Designing a minibinder against a DUF1257 domain-containing protein

The target is a DUF1257 domain-containing protein from Microcystis aeruginosa.

Target sequence: MQNKRGGGGHFSVLRTKITDPEILVKSLQDLGIIVKREANVRGSNGQRVRVDIVAVLEGDYDLGWIRNTDGSFDLIVDILGVAKKHSQTELINSINAKYAVNKTLKEIKERGLN

Starting binder sequence: MSRPRRYYLIVRLEPDRVEVTVEDDRGRRLSAAFPADMPLSPALLEAGIDEAKIDISDYDDEDLEAVLRLLLGDRYRRALAFVRAARAALARR

Structure prediction before any mutation:
């Protein structure tokens, strides 16, 4: 088989607007996704990268998030695999939508407690 | 023969433009910018993603097309032409 799996490090780094790791974890769990912390994200070709948060998916790859120095999280993912599967794009959209809802609910609660 | 060279595609989404860069593993870069009226992919906008860095060293033309279509939507073709030319230019150096 001609090697579309690549030689290594074929994870892509996508900068996101996620800043709160606890809200991210809650959001993944709300979607029924198994979460690991400070673990390796699996790539589609067996590659592994250590990240802060892992969404464990069915199949051969995971999603990972690493915190940047500015406090935002980067998404670590095989973007080519995402580009070839619409369902993976929808999953990423669902995670970010759930994050936005959960962040808004937290902000409302905090304002109500003031 | 030394190890194969690595090439990275960097796409940055800015308020008034989209910037596309090809970078090699020696830090050399070629960049192009497109006007702000070039819309972002709805999926990326909903995901809140404003920058992507992608190892494209092993991408063929179809792989580049798929990823650029995902990142830039229906107006990906000018960026694709630039990325192909930029990677080729860096490879000659």
């Amino acid at each position: 088989m001609q090697n579309k799996r690549g030689g290594g490090g074929h994870f892509s780094v996508l900068r996101t607007k996620i800043t709160d790791p606890e809200i991210l974890v809650k959001s993944l769990q709300d979607l029924g996704i198994i979460v690991k912390r400070e673990a390796n994200v699996r790539g589609s070709n067996g590659q592994r990268v250590r990240v802060d948060i892992v969404a464990v998916l069915e199949g051969d790859y995971d999603l990972g998030w690493i915190r940047n120095t500015d406090g935002s999280f980067d998404l670590i993912v095989d973007i080519l695999g995402v580009a070839k599967k619409h369902s993976q794009t929808e999953l990423i959209n669902s995670i970010n939508a759930k994050y936005a809802v959960n962040k808004t609910l937290k902000e409302i609660k905090e304002r109500g407690l003031n | 023969m030394s190890r194969p060279r690595r090439y990275y595609l960097i796409v940055r989404l800015e308020p008034d433009r989209v910037e596309v860069t090809v970078e090699d593993d020696r830090g050399r870069r070629l960049s192009a910018a497109f006007p702000a009226d070039m819309p972002l992919s709805p999926a990326l906008l909903e995901a809140g993603i404003d920058e992507a860095k992608i190892d494209i060293s092993d991408y063929d033309d179809e792989d580049l097309e798929a990823v650029l279509r995902l990142l830039l939507g229906d107006r990906y073709r000018r960026a694709l032409a630039f990325v192909r030319a930029a990677r080729a230019a860096l490879a000659r150096r």

All structures and effects on binding described here come from computer prediction, and none has been measured at the bench.

What happens if we change the binder's tyrosine 59 to glutamate? The edit is expected to hurt, so the starting design remains the template, the best design so far and the one each candidate is built from. Tyr59 sits in a loop and rests against the target's Leu80, while glutamate only grazes Leu80 and His10. A negative charge is probably a poor neighbor for a leucine, especially in a stretch of binder already rich in acidic residues.

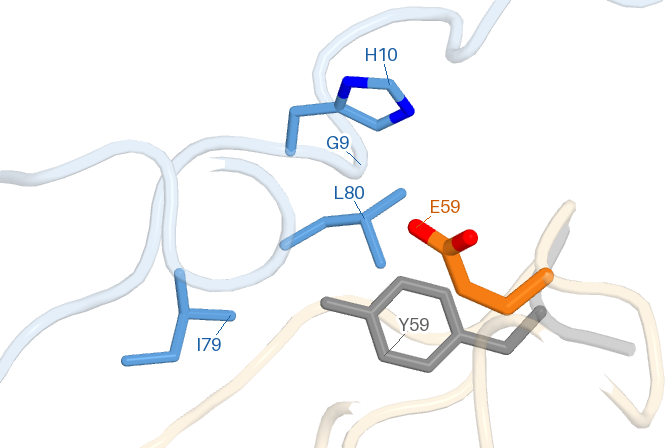
Tyrosine 59 to glutamate, with the old side chain in gray, the new one in orange and the target's Gly9, His10, Ile79 and Leu80 in blue. The close-ups each come from a single predicted structure, whose polar contacts are dashed; the description keeps to bonds found in a majority of the models.

How about valine 67 to glutamate, in the binder's second helix? This is expected to hurt badly. Val67 lies against the target's Ile79 and Leu80, and with glutamate there the model cannot place the binder with confidence. Burying a carboxylate between such side chains would strip away its water and offer no partner in return, which may be the cause.

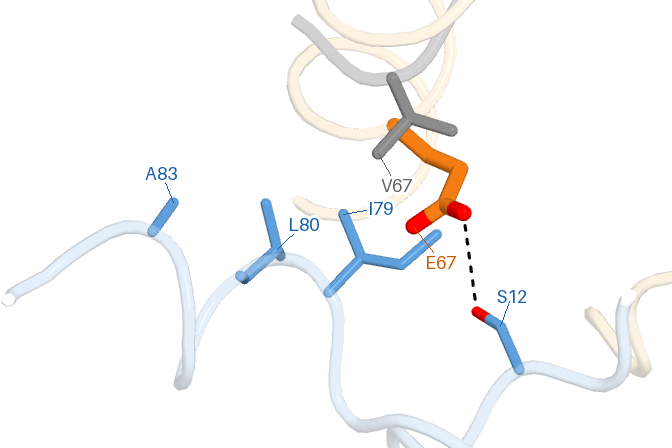
Valine 67 to glutamate, near the target's Ser12, Ile79, Leu80 and Ala83.

What does alanine 52 to phenylalanine do? We expect it to hurt. This position is in the binder's fourth strand, which pairs with a target strand through backbone hydrogen bonds. Both side chains touch the target's Leu14, but with the ring present, the binder's Ile49 loses its own contact with Leu14, and its Asp50 loses both a backbone hydrogen bond and a salt bridge to the target's Arg15. The extra bulk seems to pry the strands apart.

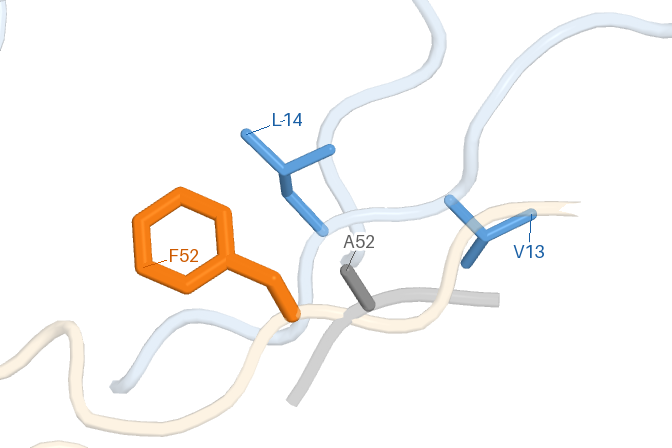
Alanine 52 to phenylalanine, beside the target's Val13 and Leu14.

Suppose we combine arginine 6 to isoleucine, alanine 52 to valine and aspartate 58 to glutamine? Together they are expected to hurt severely. In the template, the loop residue Arg6 brushes the target's His10, Asp58 leans on that same histidine, and Ala52 meets the target's Leu14. The candidate has no reliable docked position, so we have no new contacts to inspect. Crowding at position 52 is plausible, but any of the edits could be responsible.

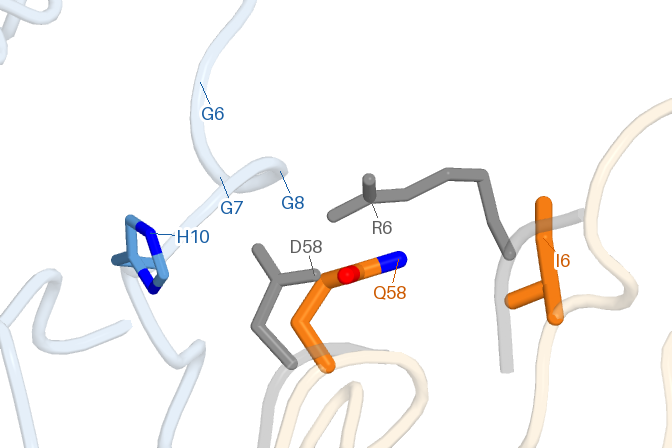
Aspartate 58 to glutamine and arginine 6 to isoleucine, near the target's Gly6, Gly7, Gly8 and His10.

What of alanine 43 to threonine, aspartate 63 to methionine and valine 67 to serine? The combination is expected to do great harm. Ala43, in the binder's first helix, only skims the target's Thr89 and Asn93. In the second helix, Asp63 touches the target's Leu80 and forms a salt bridge with its Lys84, while Val67 covers Ile79 and Leu80. Methionine cannot make that salt bridge, and serine offers little nonpolar surface. Either might explain why no trustworthy complex emerges, though we cannot separate the edits.

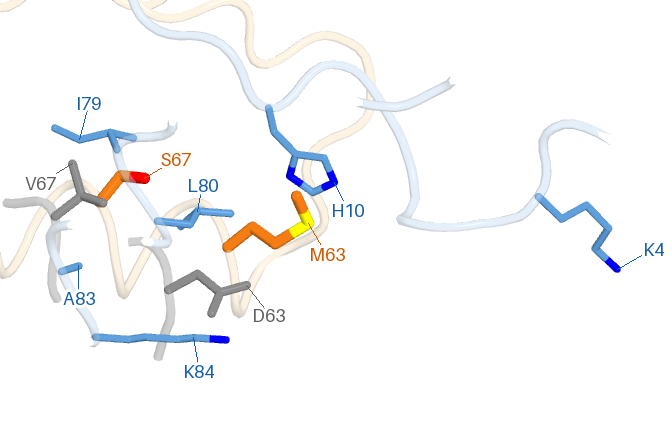
Aspartate 63 to methionine and valine 67 to serine, with the target's Lys4, His10, Ile79, Leu80, Ala83 and Lys84.

Where does isoleucine 54 to glutamate, in the pairing strand, take us? It is expected to make little difference, and we keep the template. Ile54 contacts the target's Ser12 and Ile79. Glutamate still touches Ile79 and finds hydrogen bonds to the target's His10 and Ser12. The binder also shifts, bringing its Ala43, Glu46 and Ala47 against the target's Ala97, Ala100 and Tyr99, respectively, while its Asp50 and Glu51 give up their salt bridges to Arg15. Gains and losses appear to cancel.

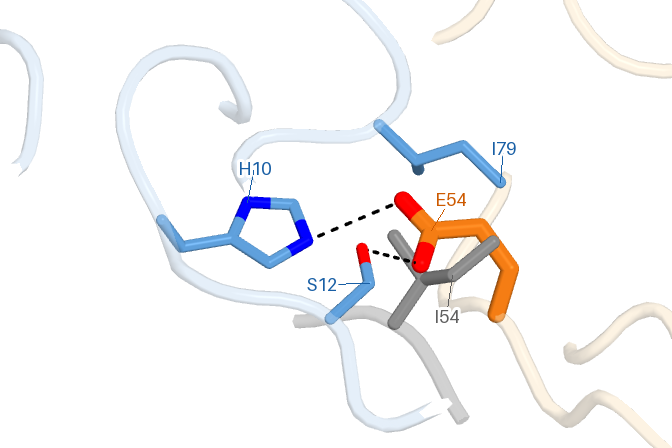
Isoleucine 54 to glutamate, among the target's His10, Ser12 and Ile79.

What follows from methionine 38 to alanine, aspartate 50 to threonine and lysine 53 to arginine? This set is expected to help, and it becomes the template. Position 38, in a loop, has no lasting contact with the target before or after. Arg53 keeps the backbone hydrogen bond that lysine made with the target's Val13. Thr50 keeps the backbone bond to the target's Arg15 and trades the salt bridge for contact with its Lys17. Threonine's branched side chain suits a strand and may steady the pairing, but no edit can claim the credit alone.

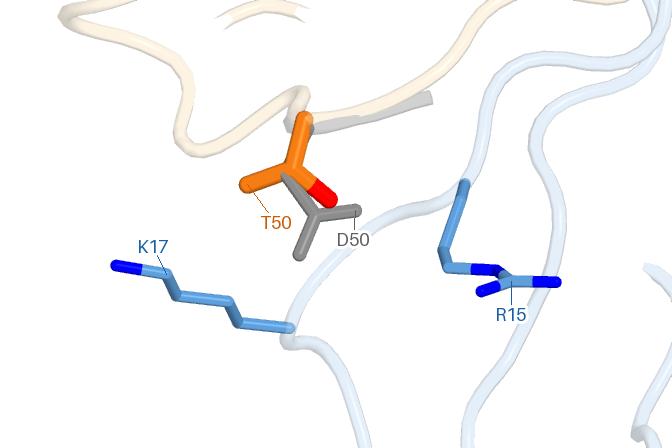
Aspartate 50 to threonine, beside the target's Arg15 and Lys17.

Back in the loop, what about tyrosine 59 to tryptophan? We expect essentially no change, so tyrosine stays. The larger ring keeps the contact with the target's Leu80 and reaches Ile79 as well. There is evidently room for it, but touching more of the target does not automatically improve the prediction.

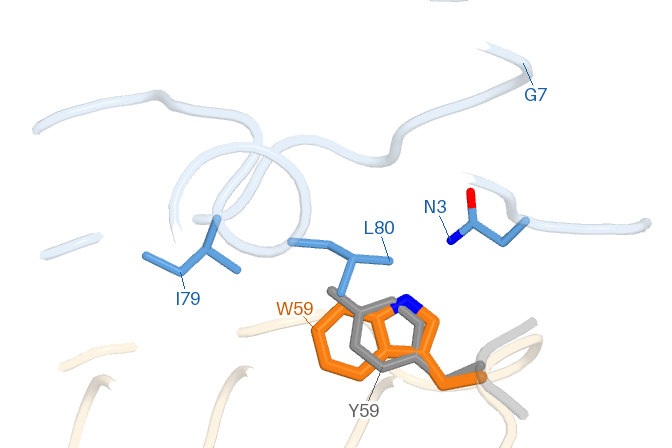
Tyrosine 59 to tryptophan, with the target's Asn3, Gly7, Ile79 and Leu80.

How does a candidate fare with glutamate 46 to arginine, aspartate 58 to glycine and valine 67 to histidine? It is expected to suffer greatly. In the template, Glu46 in the first helix makes a backbone hydrogen bond to the target's Asn96, Asp58 just reaches its His10, and Val67 sits on its Ile79 and Leu80. After the edits, the binder's placement is uncertain. A bulky, polar histidine on that greasy patch is a natural suspect, given what glutamate does there, although the charge reversal or the flexible glycine could contribute.

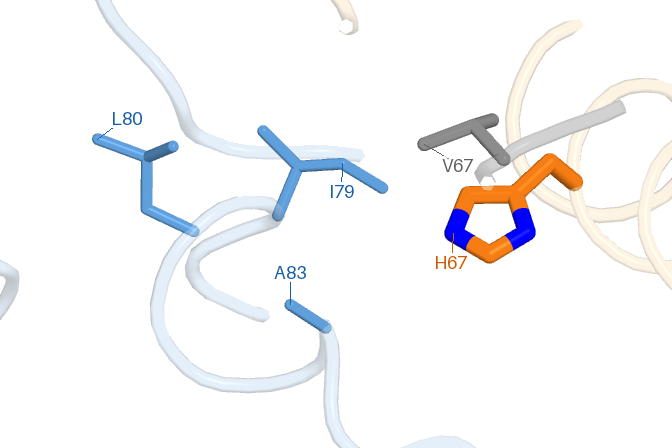
Valine 67 to histidine, facing the target's Ile79, Leu80 and Ala83.

And alanine 43 to glutamine, with alanine 52 to phenylalanine and aspartate 55 to threonine? These are expected to hurt a great deal. Ala43 in this template touches the target's Thr89 and makes a backbone hydrogen bond to its Asn93, whereas glutamine only rests against Asn93. Position 55, in the pairing strand, has no persistent target contact either way. Phe52 still meets the target's Leu14, but the binder moves and its Thr50 loses the backbone bond to Arg15, echoing the earlier Phe52 candidate.

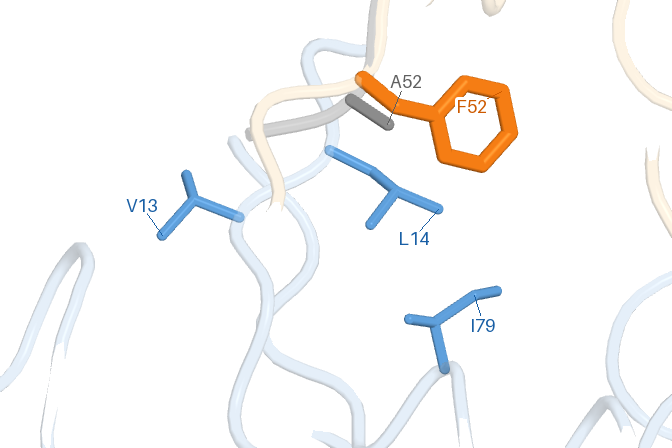
Alanine 52 to phenylalanine, with the target's Val13, Leu14 and Ile79.

What would tyrosine 59 to leucine mean for binding? The expected effect is neutral, and the template stands. Leucine makes only glancing contact with the target's Leu80, where tyrosine sits firmly. Since glutamate also loosens this contact yet fares worse, its penalty more likely comes from its charge than from the missing ring.

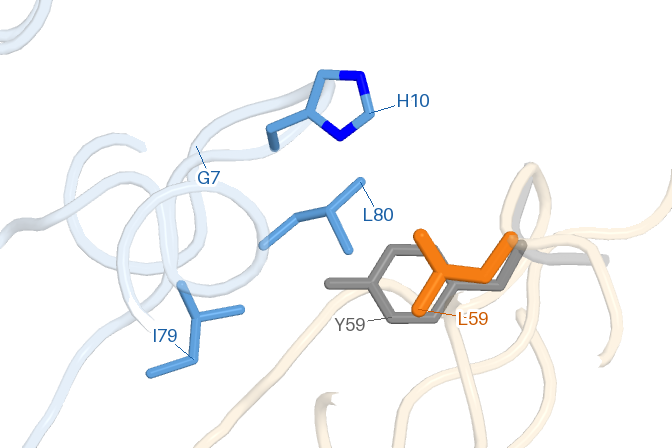
Tyrosine 59 to leucine, near the target's Gly7, His10, Ile79 and Leu80.

What if alanine 52 to phenylalanine is the only edit to the present template? It is expected to hurt heavily. The contact with the target's Leu14 persists, but the binder's Thr50 loses its backbone bond to Arg15 and its Val67 comes away from Ile79. So this edit can do large damage without the other two. Every Phe52 candidate breaks that same backbone bond, suggesting that the ring does not fit between closely paired partners.

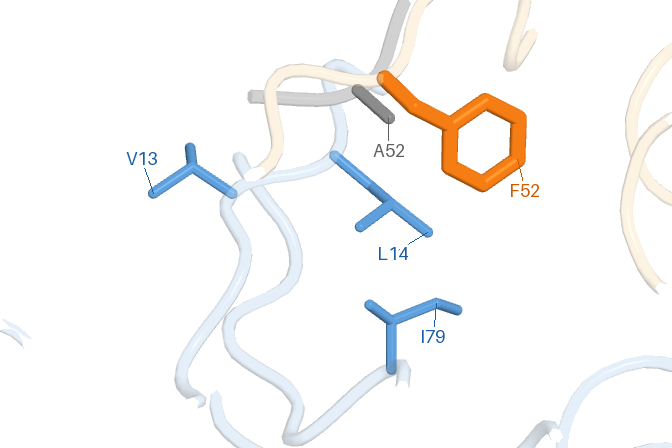
Alanine 52 to phenylalanine as a single edit, beside the target's Val13, Leu14 and Ile79.

Further along that strand, what comes of isoleucine 54 to tyrosine? A large loss is expected. Ile54 lies against the target's Ile79, and with tyrosine the model finds no convincing arrangement of the complex. Polarity alone is an unlikely explanation, because glutamate is tolerated here. A flexible side chain can perhaps bend toward polar partners where a broad, rigid ring cannot be accommodated.

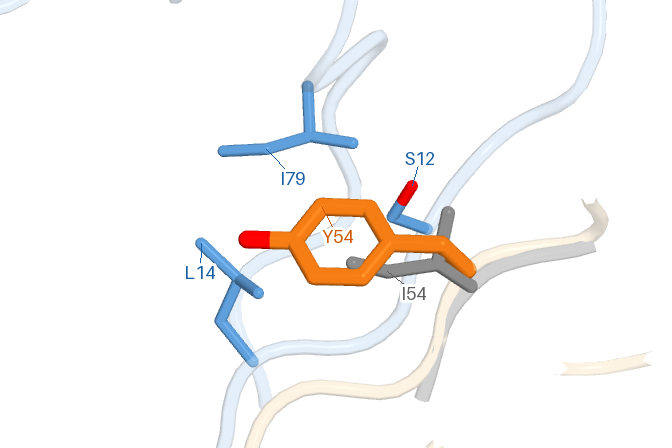
Isoleucine 54 to tyrosine, with the candidate laid onto the template's pose, near the target's Ser12, Leu14 and Ile79.

Now consider leucine 30 to isoleucine, in the binder's third strand: what does it do? It is expected to help, and we carry it forward. Neither residue makes steady contact with the target, so the contacts do not explain the gain. Isoleucine generally favors strands more than leucine does and might firm up the binder's own fold, but that is conjecture.

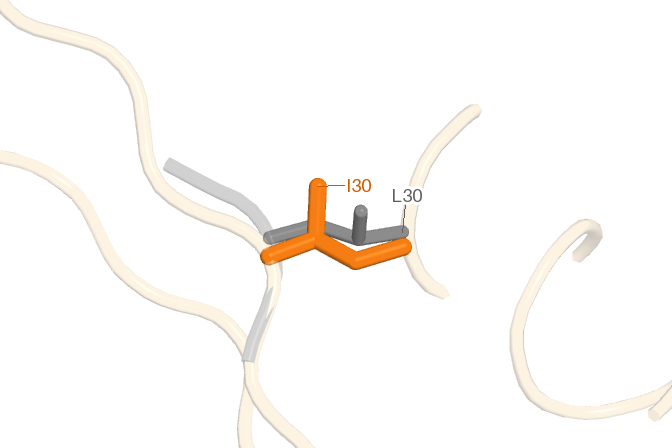
Leucine 30 to isoleucine, with no target residue close enough to be drawn.

What do we get from alanine 43 to phenylalanine? This edit is expected to help, and it joins the template. Alanine hardly reaches the target's Thr89 and Asn93, while phenylalanine settles against its Ile79, Thr89 and Ile92. The binder's Glu46 also gains a hydrogen bond to Asn93. The ring appears to fill a largely nonpolar space that alanine leaves empty. Compare position 52, where the same substitution seems to find no room to spare.

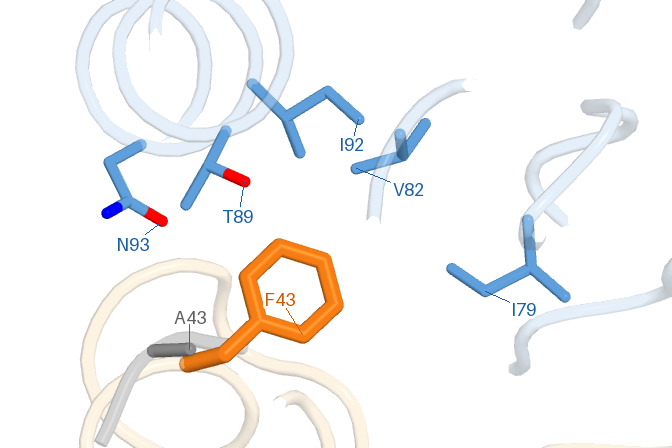
Alanine 43 to phenylalanine, among the target's Ile79, Val82, Thr89, Ile92 and Asn93.

How does threonine 50 to glutamate compare? Binding is expected to stay about the same, so we retain threonine. Both residues make the backbone hydrogen bond to the target's Arg15 and lie against its Lys17. The added negative charge forms no salt bridge with either, which suggests that backbone pairing matters more here than matching charges.

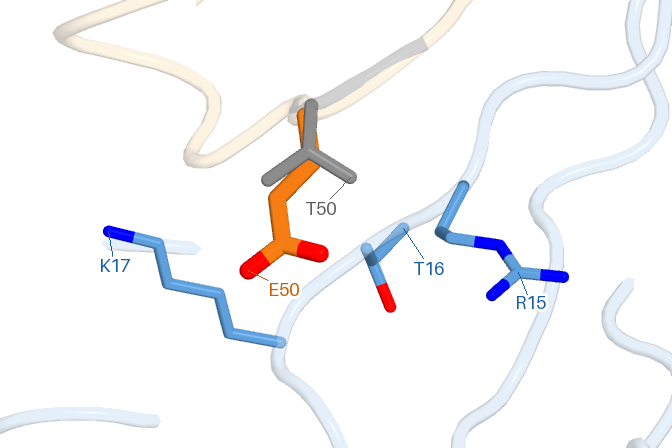
Threonine 50 to glutamate, alongside the target's Arg15, Thr16 and Lys17.

The best design overall carries leucine 30 to isoleucine, methionine 38 to alanine, alanine 43 to phenylalanine, aspartate 50 to threonine and lysine 53 to arginine. It is predicted to bind far better than the starting design, and its interface is modelled with confidence.

Final binder sequence: MSRPRRYYLIVRLEPDRVEVTVEDDRGRRISAAFPADAPLSPFLLEAGITEARIDISDYDDEDLEAVLRLLLGDRYRRALAFVRAARAALARR

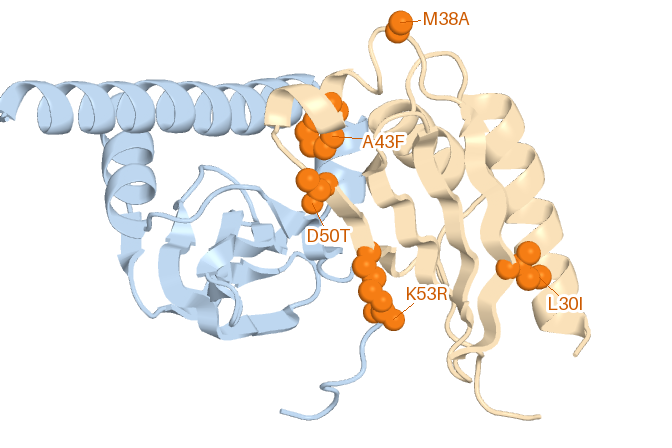
The whole final complex, with the target in pale blue, the binder in pale orange and the side chains that differ from the start as orange spheres.

What, then, does this target want? The predictions favor a binder that pairs closely with its exposed strand, with backbone hydrogen bonds from the binder's Gly48 to the target's Lys17, Thr50 and Glu51 to Arg15, and Arg53 to Val13. Threonine and glutamate serve equally at position 50, and the binder's Ile49 covers the target's Leu14. Alanine is preferred at 52. Position 54 takes isoleucine, or glutamate with a shifted pose.

Against the target's helices, the predictions favor nonpolar side chains sized to the space: phenylalanine at binder position 43 for Ile79, Thr89 and Ile92, valine at 67 for Ile79 and Leu80, and tyrosine, tryptophan or leucine at 59 near Leu80. The binder's Leu70, never varied, adds contact with Ile79 and Ala83. Around this core, the final model has polar links from the binder's Asp63 to Lys84, Glu46 to Asn93 and Asn96, and Arg6 to His10, though none is tested alone. What the predictions disfavor is an aromatic ring at 52 or 54, a negative charge at 59 or 67, and probably any polar replacement for Val67.